Shaping a nanobody for a von Hippel-Lindau protein surface

How does a binder cover aromatic side chains when charged ones sit right beside them? Burying the rings is generally favorable, but a charge that loses its water needs a polar partner in return. That is the problem at this site on the von Hippel-Lindau disease tumor suppressor protein from Actinoplanes xinjiangensis.

Target sequence, possibly a single domain: MVTVLSAQREKDLRSIETDKRTEIDFVNHRDESVVIYWLDYQGARERYLVLDSGDARQQPTFVGHPWVITTMGGHSLAVVLPADRPAQATIT

Starting nanobody: EVQLQASGGGLVQAGGSLRLSCAASGSFDILGPTAWYRQSPGKERELVAKSFMKKTDYADSVKGRFTISNDAAKNTVDLQMNSLKPEDTAVYYCNAEVWRSGGRKTVSENVWGQGTQVTVSS

All structures and binding changes here are computational predictions, not experimental observations. Numbering runs sequentially along each chain, with no antibody scheme.

Initially, the nanobody's CDR1 lies against target Arg21, Arg57 and Gln59. CDR2 meets an aromatic patch including target Trp38, Tyr48 and Phe62, along with nearby acids, while CDR3 reaches target Arg21, Gln58 and Pro60. Each round mutates the reference, meaning the best design so far, and is compared with it. Mutations carry forward only when the variant ranks better.

Round 1 tries K55Y, which ranks far worse. In CDR2, Lys55 hydrogen bonds to the backbone of target Thr18 and rests against Phe62. A rigid ring may be unable to do both, but the variant has no reliable pose to inspect.

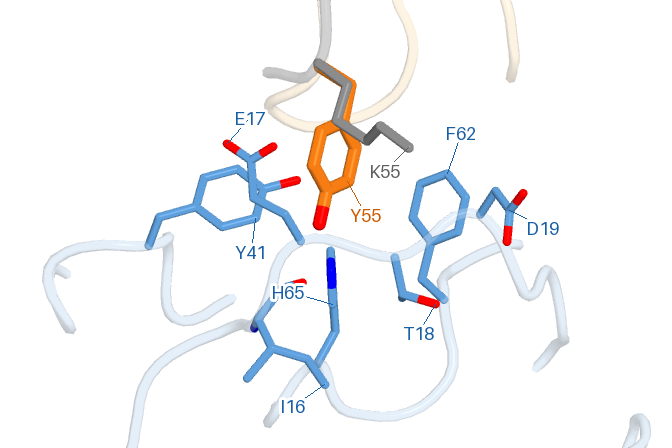
K55Y overlaid on the earlier pose, with the old side chain gray, the new one orange, and target residues including Thr18 and Phe62 blue. These views use one predicted model apiece and draw its polar contacts as dashes; the description keeps to bonds found in a majority of the models.

Round 2, D29S+F52L+W99H, ranks about the same. Ser29 gives up the salt bridge to target Arg57. Leu52 keeps phenylalanine's contacts with target Arg21, Pro60 and Phe62 but loses Thr61. His99 trades packing against target Gln58 and Pro60 for contact with Arg57 and a hydrogen bond to the Gln58 backbone. Gains and losses may cancel.

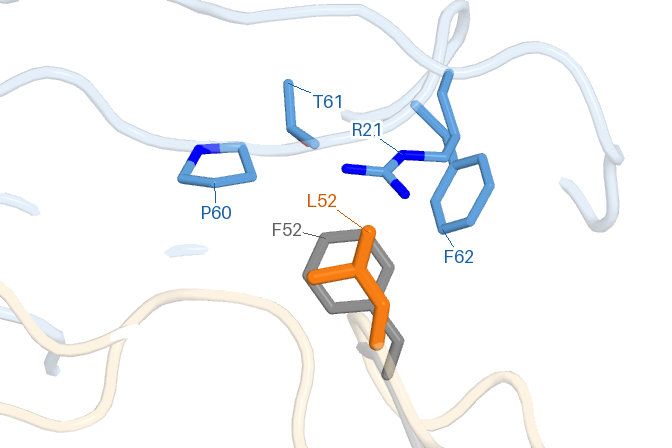
F52L beside target Arg21, Pro60, Thr61 and Phe62.

With D29S+P33H+K55N, round 3 ranks far worse. The original residues engage target Arg57, Arg21, and Thr18 with Phe62, respectively, and the variant cannot be placed with confidence. D29S also appears in the neutral round 2, so suspicion leans toward its companions.

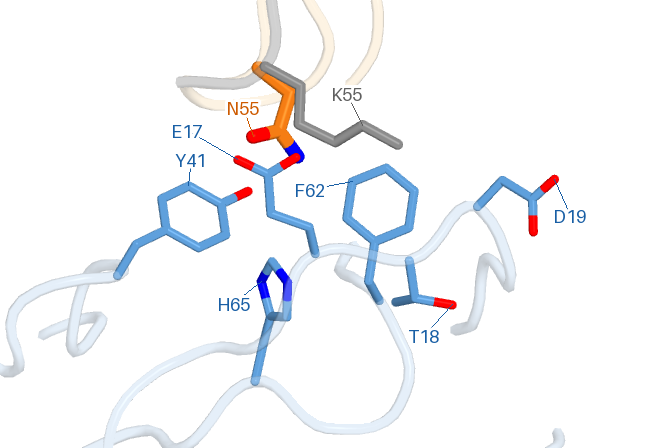
K55N overlaid on the earlier pose, near target Thr18, Asp19 and Phe62.

Round 4 combines L31N+F52V+R104Y and ranks far worse. In the reference, Leu31 contacts target Arg57 and Gln59, Phe52 covers the target strand around Pro60, and Arg104 only grazes the surface. No dependable pose emerges, and the mutations' effects cannot be separated.

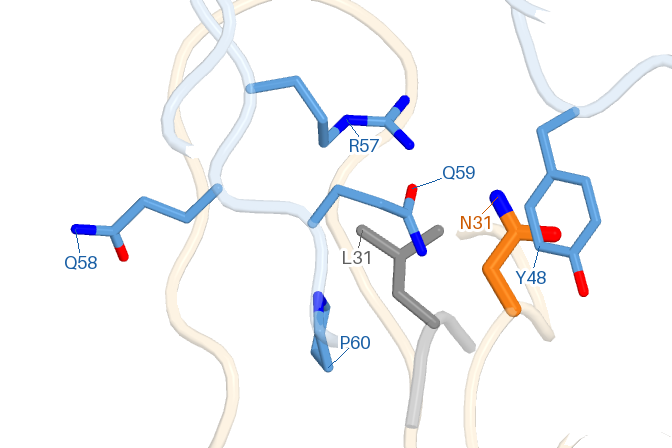
L31N with target Tyr48, Arg57 and Gln59.

G32L+M53S+W99M ranks far worse in round 5, leaving the binding geometry uncertain. Binder Met53 normally nestles among target Trp38, Tyr48, Phe62 and Trp67, a space serine seems too small and polar to fill. The other mutations, both near target Pro60, could also contribute.

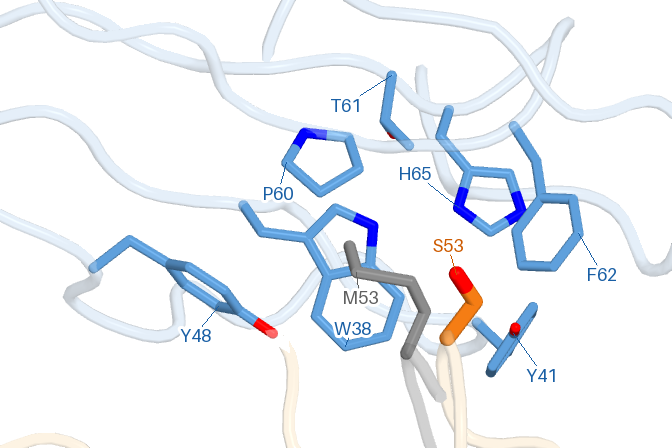
M53S overlaid on the earlier pose, among target Trp38, Tyr48 and Phe62.

In round 6, K54N alone ranks far worse. Binder Lys54 lies along target Trp38 and Tyr41 and forms salt bridges with Asp40 and Glu46. The variant has no trustworthy pose, but short, neutral asparagine probably lacks both the reach and the charge for this job.

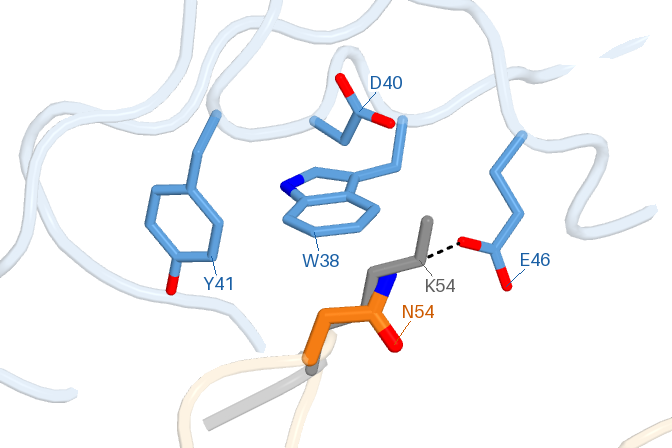
K54N near target Trp38, Asp40, Tyr41 and Glu46.

Round 7 makes F52Y, and the design ranks far worse, with no convincing placement. Binder Phe52 fits against target Arg21, Pro60, Thr61 and Phe62. Tyrosine adds only a hydroxyl, which suggests that extra polarity or length is costly here.

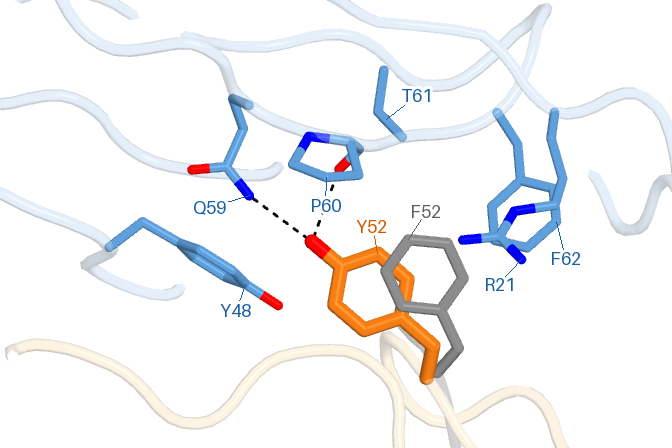
F52Y with target Arg21, Pro60, Thr61 and Phe62.

Round 8 tests K54Y, which ranks worse. The nanobody adopts a different pose, with Tyr54 against target Glu46 and Tyr48. The lysine's salt bridges are gone, and ring packing apparently does not repay them.

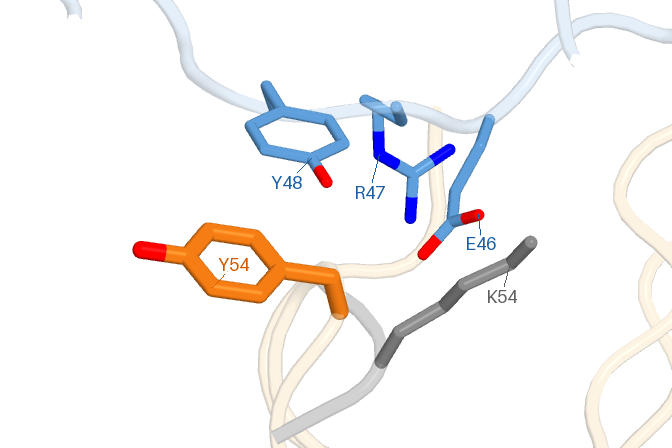
K54Y near target Glu46 and Tyr48, with the old binder overlaid on the new pose.

For round 9, D29A+G32P+F52V ranks worse. Binder Pro32 gains contact with target Tyr48, but Ala29 cannot pair with target Arg57, and Val52 retains only target Phe62. Binder Leu31 also loses its backbone hydrogen bond to target Gln59. Together, the losses plausibly outweigh the gain.

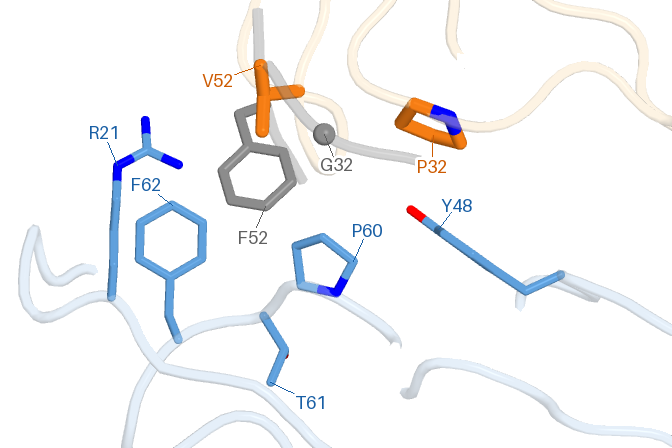
F52V and G32P with target Tyr48, Pro60 and Phe62.

Round 10 introduces W99Y, which ranks better and becomes the reference. In CDR3, Tyr99 preserves tryptophan's packing against target Gln58 and Pro60 and adds a hydrogen bond to Glu23. A ring tipped with a hydroxyl seems to suit this polar edge, even though binder Leu31 and Lys55 lose hydrogen bonds and Lys54 loses its bridge to target Asp40.

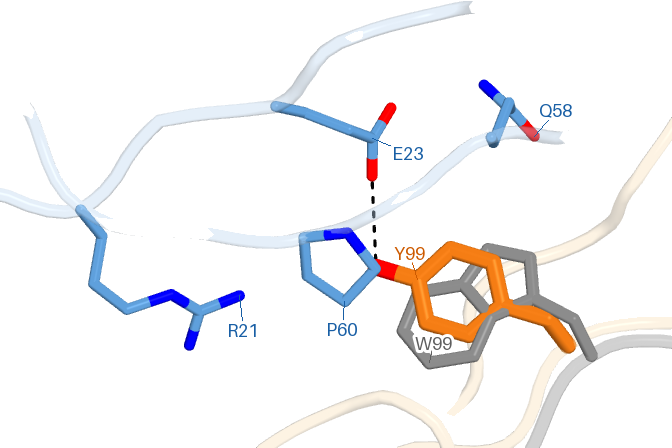
W99Y beside target Glu23, Gln58 and Pro60.

M53L leaves the ranking essentially unchanged in round 11. Leu53 keeps methionine's aromatic neighbors and backbone hydrogen bond to target Tyr41, adding target Thr61 and His65, while binder Lys54 regains target Asp40. Either hydrophobic side chain appears adequate, and the extra contacts bring no clear benefit. Methionine stays.

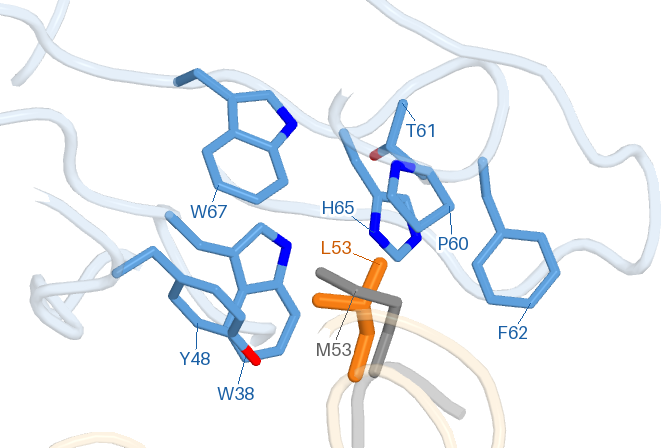
M53L among target Trp38, Tyr48, Phe62 and Trp67.

Round 12, L31T+F52R+K54S, ranks far worse and yields no credible pose. It replaces binder Leu31, which lies on target Arg57 and Pro60, puts a charge where Phe52 packs, and removes the lysine paired with target Glu46. Any of these could be responsible.

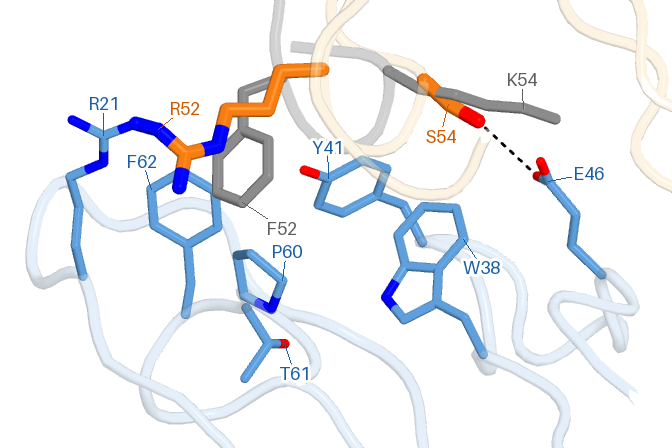
F52R and K54S with target Trp38, Glu46 and Phe62.

Round 13 brings D29F+I30S+K55R, ranks far better and supplies the new reference. The pose shifts. Phe29 replaces the salt bridge to target Arg57 with a backbone hydrogen bond, and Ser30 bonds to the backbone of target Gln58, whereas isoleucine had no stable partner. Arg55 keeps the salt bridge to target Asp19 that lysine makes in the previous reference, adding a hydrogen bond to the Thr18 backbone and packing against Tyr41.

Arginine's broad, flat guanidinium group suits such combined duties, but no mutation can take sole credit. Elsewhere, binder Lys54 recovers target Asp40, framework Ala72 meets target Tyr48, and binder Tyr99 hydrogen bonds to target Arg21, while binder Leu31 largely withdraws.

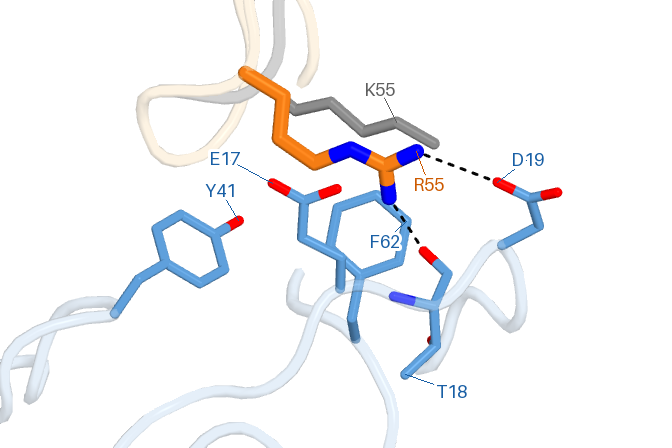
K55R beside target Thr18, Asp19 and Tyr41.

In round 14, L31N ranks far worse. Leucine only brushes target Gln59 and Pro60, whereas Asn31 contacts target Tyr48 and makes a backbone hydrogen bond to Gln59. However, binder Phe29 and Ser30 lose their hydrogen bonds and Ala72 loses its packing. Leucine may matter by holding CDR1 in shape.

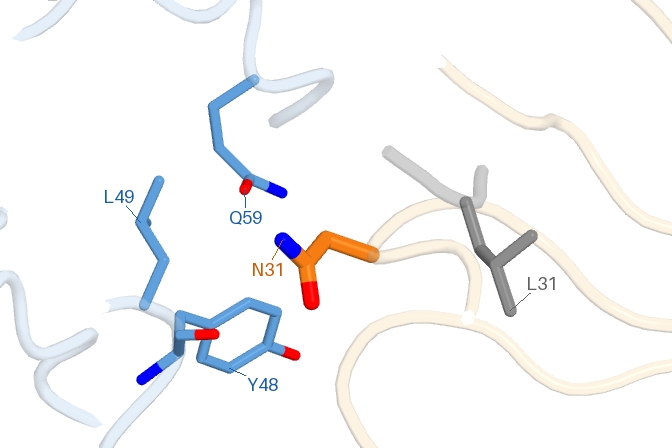
L31N near target Tyr48, Leu49 and Gln59.

K54Y+R55E+R100A ranks far worse in round 15, without a reliable pose. Binder Arg100 is peripheral, but Lys54 and Arg55 pair with target Asp40 and Asp19. Removing those positive charges and placing an acid near target Asp19 is a likely explanation.

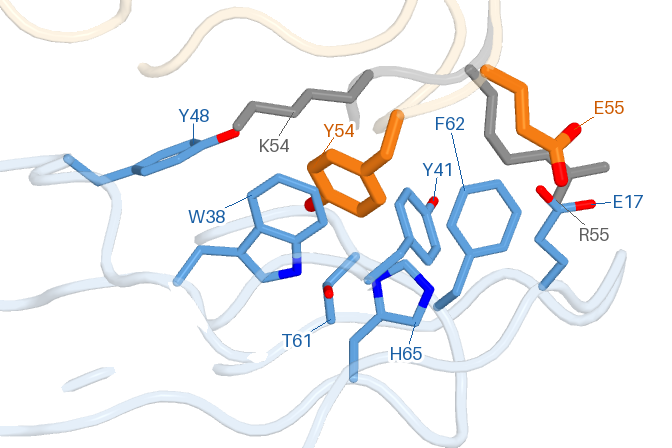
K54Y and R55E overlaid on the earlier pose, with target Glu17, Trp38 and Tyr41.

Round 16 applies F52Y to the current reference, and it ranks far worse. Tyr52 still touches target Pro60 and Phe62 and hydrogen bonds to the Pro60 and Thr61 backbone. Yet it leaves target Arg21, and binder Met53 loses target Tyr48. The new bonds may not cover the cost of desolvating a hydroxyl and disturbing the packing.

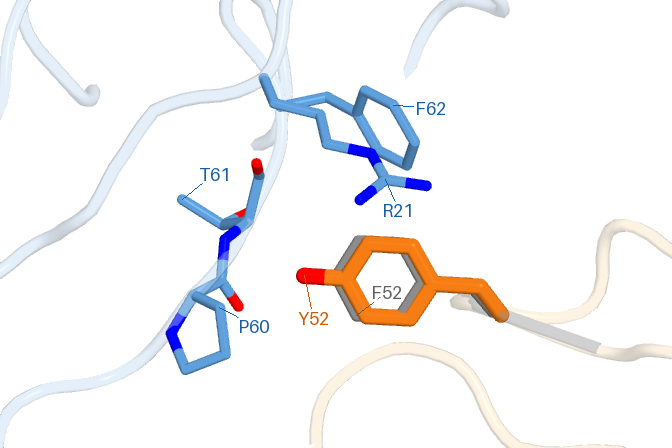
F52Y against target Arg21, Pro60, Thr61 and Phe62.

With F28W+G32I+Y99G, round 17 ranks far worse. Glycine removes the side chain that bonds to target Arg21 and lies against Glu23 and Pro60, while binder positions 28 and 32 make little contact before or after. The pose moves, bringing binder Leu31 onto target Trp38, Glu46 and Tyr48 and breaking the hydrogen bonds of binder Phe29 and Ser30. Disruption of either loop could explain the result.

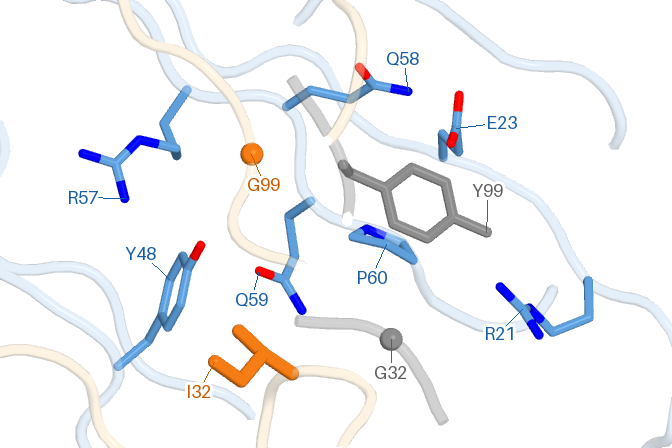
Y99G and G32I with target Arg21, Glu23 and Pro60.

Round 18 tries F29G+S30Y+F52Y, which ranks far worse and cannot be positioned reliably. It alters the CDR1 residues bonded to target Arg57 and Gln58, but F52Y is harmful enough alone that little can be concluded about its companions.

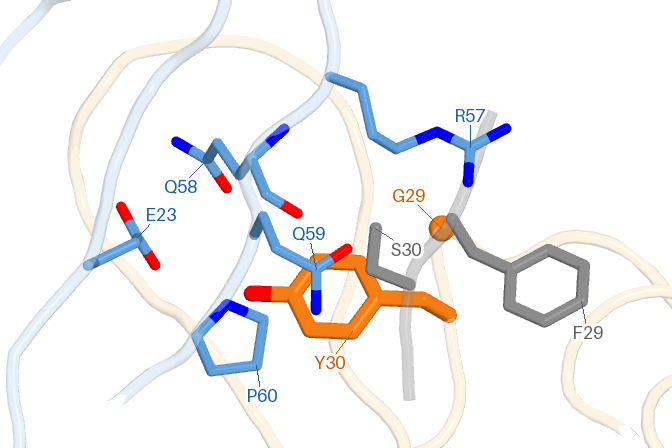
S30Y and F29G near target Arg57, Gln58 and Gln59.

The best design overall comes from round 13. It carries D29F+I30S+K55R+W99Y, ranks far better than the start, and has a confidently predicted interface.

Final sequence: EVQLQASGGGLVQAGGSLRLSCAASGSFFSLGPTAWYRQSPGKERELVAKSFMKRTDYADSVKGRFTISNDAAKNTVDLQMNSLKPEDTAVYYCNAEVYRSGGRKTVSENVWGQGTQVTVSS

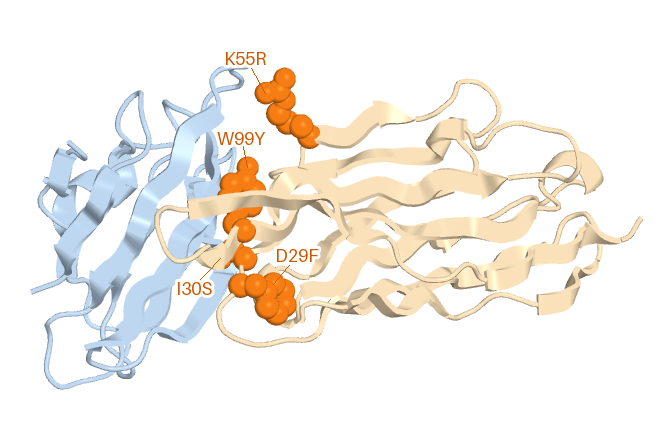
The final complex, with the target pale blue, the binder pale orange, and side chains that differ from the start as orange spheres.

The predictions favor a CDR2 with hydrophobic residues followed by positive ones. Binder Phe52 covers target Arg21, Pro60 and Phe62, and binder Met53 fills the aromatic patch. Leucine is tolerated at 53 and, in one combination, at 52. Binder Lys54 and Arg55 then provide long, positive side chains for target Asp40 and Asp19.

Around that core, they favor binder Tyr99 beside target Arg21, Glu23 and Pro60, and a CDR1 that retains Leu31 and hydrogen bonds to target Arg57 and Gln58. The benefit of binder Phe29, Ser30 and Arg55 is established in the model only as a set. Binder Pro33 and Glu97 also engage target Arg21, and binder Thr106 meets target Gln58, though none is tested alone.

For predicted binding, avoid tyrosine at binder position 52, loss of positive charge at 54 or 55, and asparagine at 31. Combined mutations also argue, less firmly, against valine or arginine at 52, serine at 53 and glycine at 99.